User: The target is a DUF3846 domain-containing protein from Mycolicibacterium.

Target sequence: MRDRGPTTYRLYVVAPDVTDVVTHAAGLIVDRVMAGWRVSVALVDAHDAWALRILGADTVDLGPELDSECCALAVASELYAEEGLPVTGGTDVLVWGESSDPGVRHALSAAARAFKAHALAAVGAPASSVDGFEDFCAAAGVQYRARVAR

Starting binder: SRLVEAMIRQAEAFFTAKSSIEMVEAFVADYRELAEATGEEGYRKLLEVLREILEAVRRSGSEDVEELRRYFIEKMREFDRRQQ

The predicted pose of the binder on its target:
Amino acid sequence: MRDRGPTTYRLYVVAPDVTDVVTHAAGLIVDRVMAGWRVSVALVDAHDAWALRILGADTVDLGPELDSECCALAVASELYAEEGLPVTGGTDVLVWGESSDPGVRHALSAAARAFKAHALAAVGAPASSVDGFEDFCAAAGVQYRARVAR
Amino acid sequence: SRLVEAMIRQAEAFFTAKSSIEMVEAFVADYRELAEATGEEGYRKLLEVLREILEAVRRSGSEDVEELRRYFIEKMREFDRRQQ
Repeated sequence: MRDRGPTTYRLYVVAPDVTDVVTHAAGLIVDRVMAGWRVSVALVDAHDAWALRILGADTVDLGPELDSECCALAVASELYAEEGLPVTGGTDVLVWGESSDPGVRHALSAAARAFKAHALAAVGAPASSVDGFEDFCAAAGVQYRARVAR
Repeated sequence: SRLVEAMIRQAEAFFTAKSSIEMVEAFVADYRELAEATGEEGYRKLLEVLREILEAVRRSGSEDVEELRRYFIEKMREFDRRQQ
């Protein structure tokens, strides 16, 4: 398998710590990696970030990398409102951790369930059962941050 | 390729004696669905290799985690070389 040209689909994931990512988005990450996406995870607290290798993701520092190559963003709600993350046109934004009714439900593949269970165990979280879904709120991509006052 | 490197990282991080067959079974299930949904030749070729690995792991009966991890990684790197 090889990618064609310079265009590679990229998911950027932003979260406070590794447990938050694994709990809410591990399945999404695995499914995107298996579909050929480049997945990069940025953590405020990078303690135990090595566990993200179980999901097939890279870790990156919080910073300007998000601005230039992001095709999609998944982000913890507490960071989405505070960080003022820049988004470009065409960027899909998924937010987890909202208490309101989620609008987007990701169904986990068989591999996503297996890898999520393993990643939960690696970070010391209970992995007795893994839900078949992960829930997100979708944000309008093009002008959500700076231009979505409506 | 990026996909092969990701699979190798996953194998390095999570193969256990209990889970190795289940992991390869999960890969087979998922790449079968991807190949069917997309028609991509690359997924089909990868699925063939994964099925070969699954058969070999089942036949061997080995529970040596390091041996299984090394075998998986070797087959993935061989697949990657063939695609170049």

All structures and binding outcomes here are computational predictions, with no measurement behind them.

What does M23R do to the binder?

Advisor: M23R makes predicted binding far weaker, so the starting design remains the incumbent. M23, in the binder's second helix, rests against target F115, while the arginine variant cannot be placed reliably. A charged side chain probably suits that aromatic surface poorly.

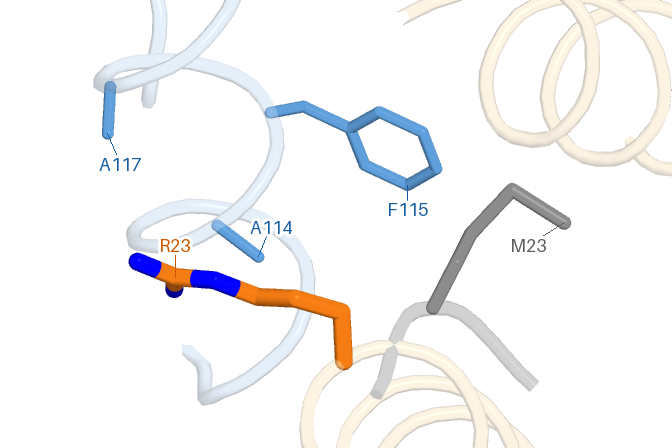
M23R overlaid on the earlier pose near target A114, F115 and A117, with the old side chain gray, the new one orange and target residues blue. Each close-up shows one of several predicted models, with close polar atoms joined by dashes; the description keeps to bonds found in a majority of the models.

User: How about L3S, F14M and Y43I together?

Advisor: They rank far lower and are dropped. In the incumbent, loop residue L3 touches target M34, F14 in the first helix meets target I54 and H118, and Y43 in the third hydrogen-bonds to the backbone of target A35. The variant has no dependable pose. Losing nonpolar bulk, an aromatic ring or the tyrosine hydroxyl could each contribute.

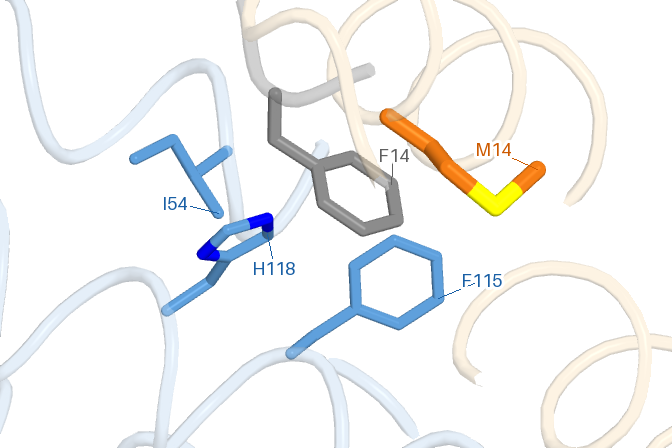
F14M superimposed on the earlier pose, with target I54, F115 and H118.

User: What happens with Q10E and Q83R?

Advisor: The pair underperforms badly in silico. Q10, in the first helix, hydrogen-bonds to the backbone of target I54 and lies against L55, G56 and F115, whereas binder Q83 has no lasting target contact. No convincing complex emerges after the edits. Q10E is the likelier cause, since glutamate loses the amide donor and brings charge to a largely nonpolar patch, but it is not tested alone.

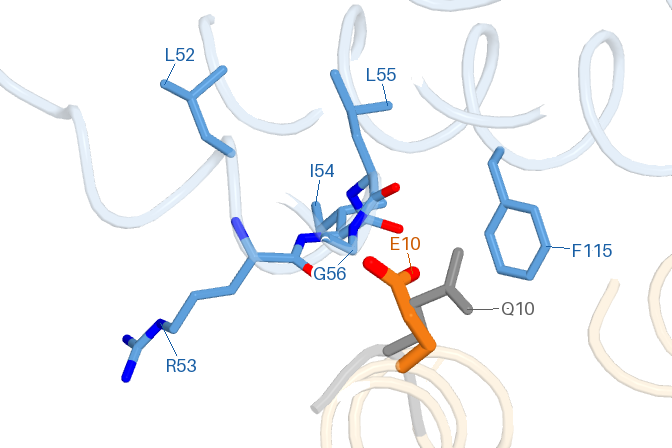
Q10E laid over the earlier pose beside target I54, L55, G56 and F115.

User: And F27L?

Advisor: With F27L, predicted binding is far stronger, and this becomes the incumbent. Leucine keeps the contacts that phenylalanine makes from the second helix to target M34 and F115. Binder A6 now also reaches target G56, while binder A26 and D30 pack against target A110. The smaller hydrophobic side chain may let the helices settle closer to the target.

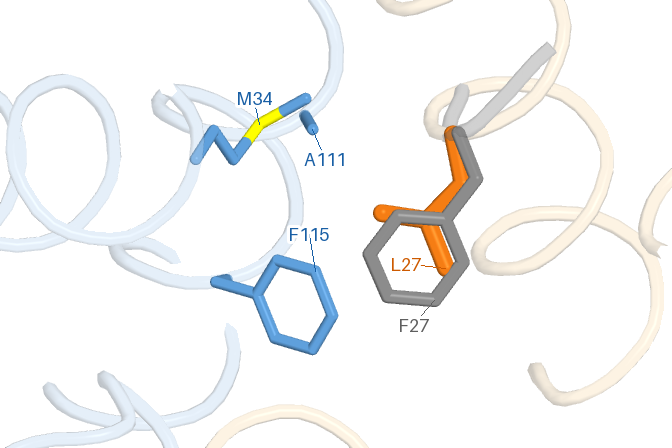
F27L with target M34, A111 and F115.

User: The next step combines Y43F and V49A. How does it fare?

Advisor: It ranks far below the incumbent, with no trustworthy pose. Phenylalanine lacks the hydroxyl that lets Y43 bond to the backbone of target A35. V49, also in the binder's third helix, makes no consistent target contact, though shrinking it could loosen the fold. Either edit might be responsible.

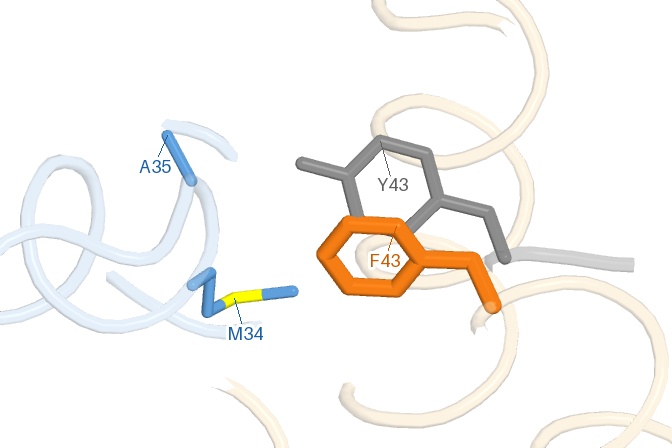
Y43F overlaid on the earlier pose near target M34 and A35.

User: What about Y31L?

Advisor: Y31L leaves predicted binding much weaker. From the second helix, Y31 both packs against target M34 and hydrogen-bonds to its backbone, but leucine only grazes that residue. Binder M23 also loses target H118, binder D30 loses target M34, and binder Y43 loses its bond to target A35. Tyrosine's reach and hydroxyl appear to steady the wider interface.

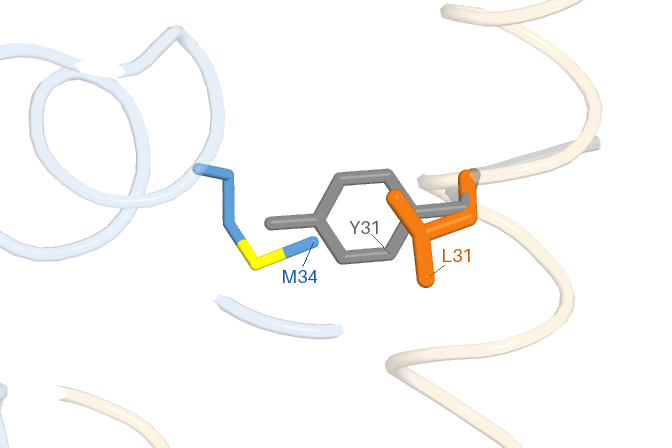
Y31L beside target M34.

User: How do L3N and I73R compare?

Advisor: Together they rank far lower. L3 lies against target M34 in the incumbent, and I73, in the binder's fourth helix, has no regular target partner. The variant's placement is too uncertain to show new contacts. Replacing a hydrophobic isoleucine with arginine could disturb the fold, but this step cannot separate the edits.

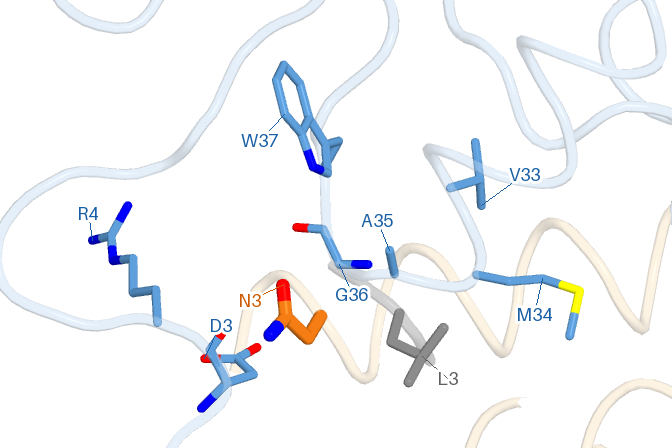
L3N superimposed on the earlier pose, with target residues including M34, G36 and W37.

User: What comes of A6V, M23F and A29K?

Advisor: This set underperforms by a wide margin in silico and yields no reliable complex. A6, in the first helix, sits against target G56, and binder M23 meets target F115 and H118. Binder A29 has no persistent contact. Extra bulk at position 6 or 23 might crowd the interface.

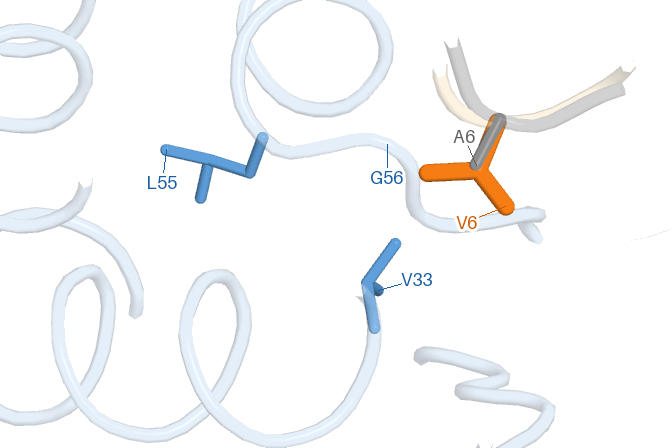
A6V laid over the earlier pose near target V33, L55 and G56.

User: And S1D, Y31W and Q83R?

Advisor: Predicted binding is far weaker, so the incumbent still carries only F27L. Of the replaced residues, only Y31 consistently engages the target, at M34. Tryptophan is larger and lacks the hydroxyl, so it may not reproduce that fit, although there is no credible pose to confirm this and the other edits may contribute.

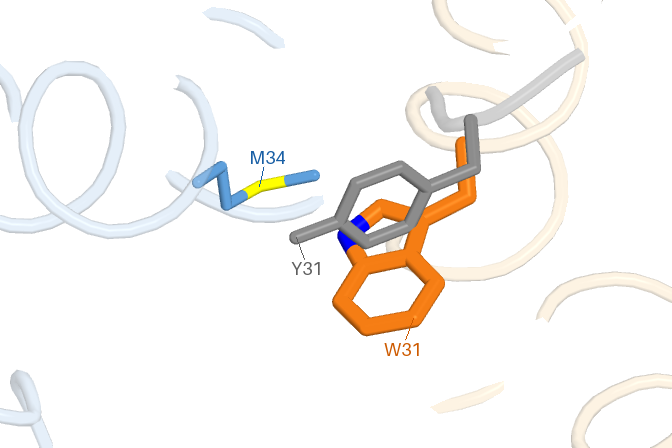
Y31W overlaid on the earlier pose beside target M34.

User: What do R2V, L3N and K18E do?

Advisor: The combination ranks higher, and all three edits are carried forward. N3 trades leucine's contact with target M34 for packing on target G36 and a hydrogen bond to the W37 backbone. R2V removes a contact with target R38, possibly easing repulsion between positive charges, while binder position 18 has no stable contact either way. Binder A6 gains target V33, and binder L34 gains target M34. No edit earns sole credit, but asparagine's acceptance here casts suspicion on I73R in the earlier pairing.

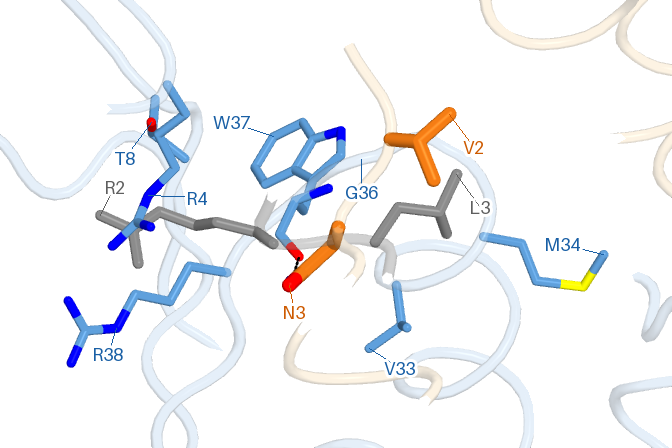
L3N and R2V with target residues including M34, G36, W37 and R38.

User: How does M23F with D80A turn out?

Advisor: It ranks lower than the incumbent. M23 spans target A114, F115 and H118, whereas phenylalanine meets only F115. Binder F14 gains target I54, but binder D30 loses its bond to the backbone of target A110. Since binder position 80 has no steady partner before or after, a poorer fit of the rigid ring is the more plausible explanation.

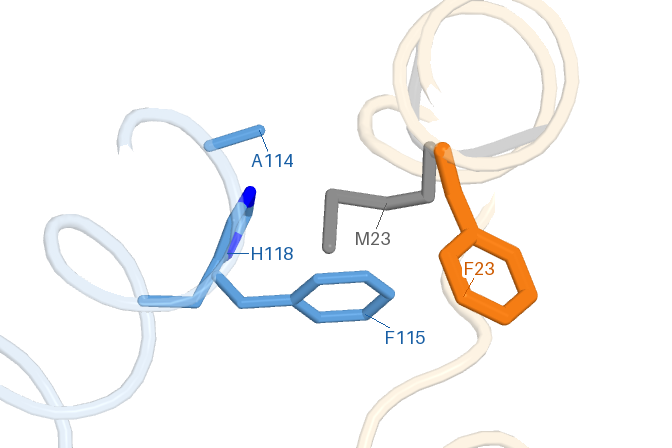
M23F with target A114, F115 and H118.

User: What about M23L and D30G?

Advisor: This pair outperforms the incumbent in silico and replaces it. L23 preserves the contacts with target A114, F115 and H118. G30, also in the second helix, merely brushes target M34 and A111, giving up aspartate's packing there and its hydrogen bonds to target S109 and the A110 and A111 backbone. It also removes a negative charge near target D31, which may outweigh those losses, though leucine could supply the gain instead. Elsewhere, binder R9 gains packing on target D58, and binder Q10 loses a bond to the backbone of target L55.

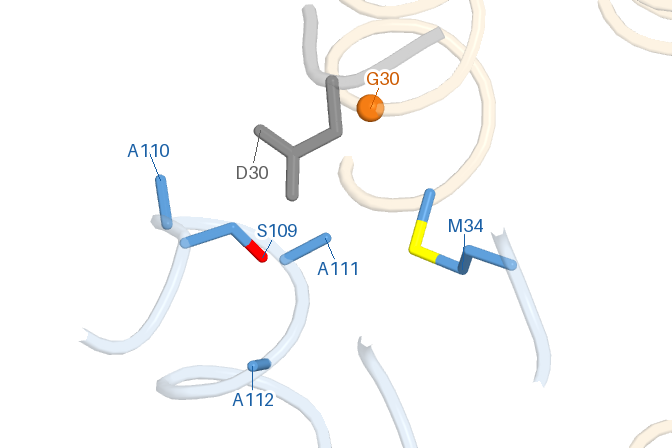
D30G near target M34, S109, A110 and A111.

User: What follows from A26N and G30D?

Advisor: Predicted binding is weaker. D30 recovers its hydrogen bonds and packing, along with its closeness to the like-charged target D31. Binder N26 touches target A110 as well as alanine's partner A111, while binder R9 loses its packing on target D58. The result fits a cost from charge repulsion, but the larger, polar N26 could also be responsible.

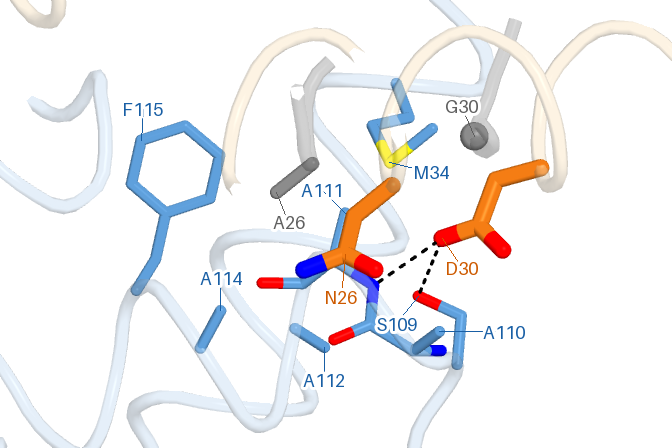
G30D and A26N with target residues including M34, S109, A110 and A111.

User: How do I8L, L23F and A29E fare?

Advisor: They underperform in silico. F23 keeps target F115 but loses leucine's contacts with A114 and H118. Binder E29 only skims target A110, and position 8 has no lasting contact in either form. Binder A13 gains target W50 and binder F14 gains target H118, apparently without making up the difference.

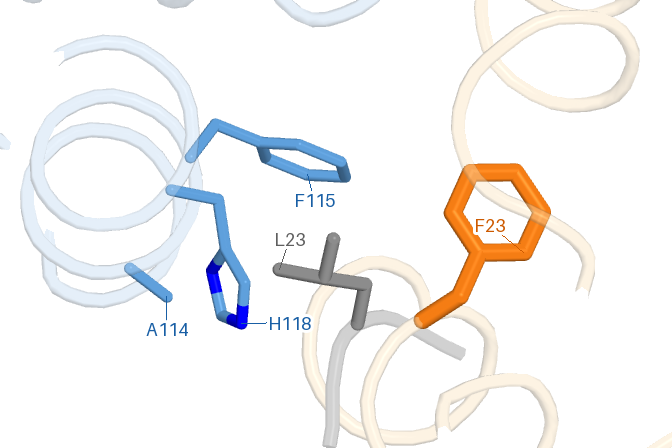
L23F beside target A114, F115 and H118.

User: And I8L and A29E with A56K?

Advisor: Predicted binding is essentially unchanged, and the incumbent stays. None of these binder positions holds a target contact before or after. Because I8L and A29E seem tolerated here, L23F probably explains the previous step's decline.

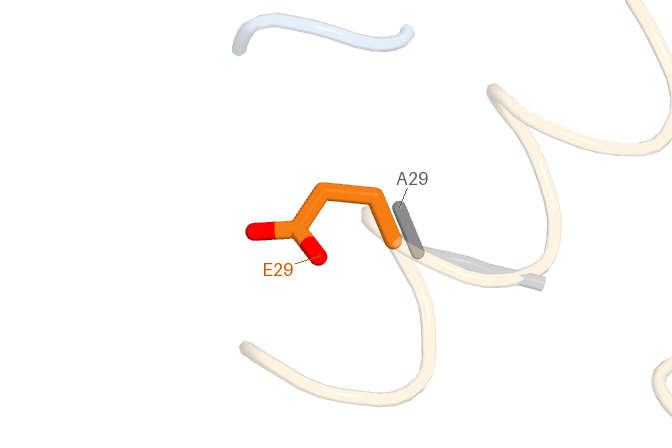
A29E, with no target residue near enough to be drawn.

User: What does L23V do?

Advisor: L23V ranks lower. Valine retains target F115 but loses A114 and H118. It is shorter than leucine and branches closer to the backbone, so it probably cannot cover the whole patch.

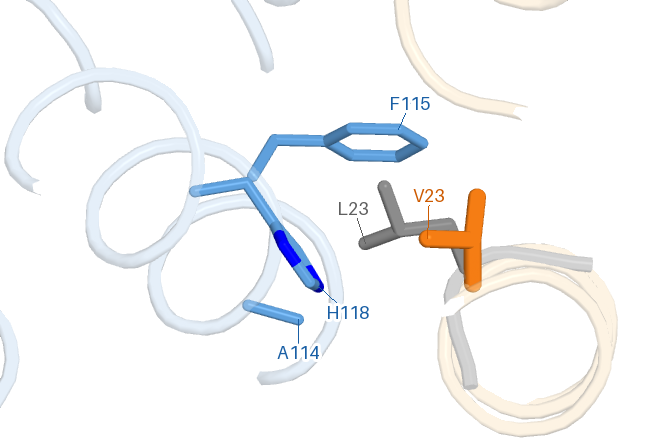
L23V with target A114, F115 and H118.

User: Which design is best overall?

Advisor: The incumbent carrying R2V, L3N, K18E, M23L, F27L and D30G, which ranks far higher than the start.

Its sequence: SVNVEAMIRQAEAFFTAESSIELVEALVAGYRELAEATGEEGYRKLLEVLREILEAVRRSGSEDVEELRRYFIEKMREFDRRQQ

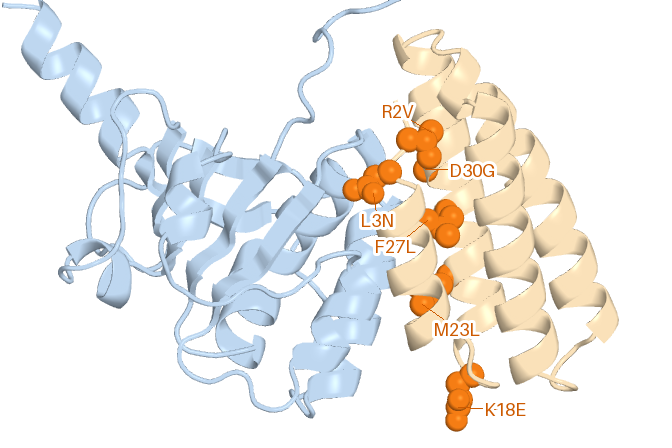
The final complex, with the target pale blue, the binder pale orange and side chains that differ from the start as orange spheres.

User: What does this target want from a binder?

Advisor: The predictions favor medium-sized aliphatic side chains around target F115: leucine over phenylalanine at binder position 27, and leucine or methionine at 23, where they also reach target A114 and H118. Binder F14 and L34 add hydrophobic packing, and alanines at 6, 13 and 26 sit close against the target.

They also favor hydrogen bonds to the target's backbone, from Y31 to target M34, Y43 to target A35, Q10 to target I54 and N3 to target W37, although only Y31 is probed alone. Binder R9 bonds to the backbone of target G56 and A57, binder E12 forms a salt bridge with target R53, and binder E22 bonds to target H118, but no step tests these positions.

The predictions argue against arginine, valine and probably phenylalanine at binder position 23, and against replacing Y31. More tentatively, they favor keeping the hydroxyl at 43, avoiding charge at 10, and keeping like charges away from target D31 and R38.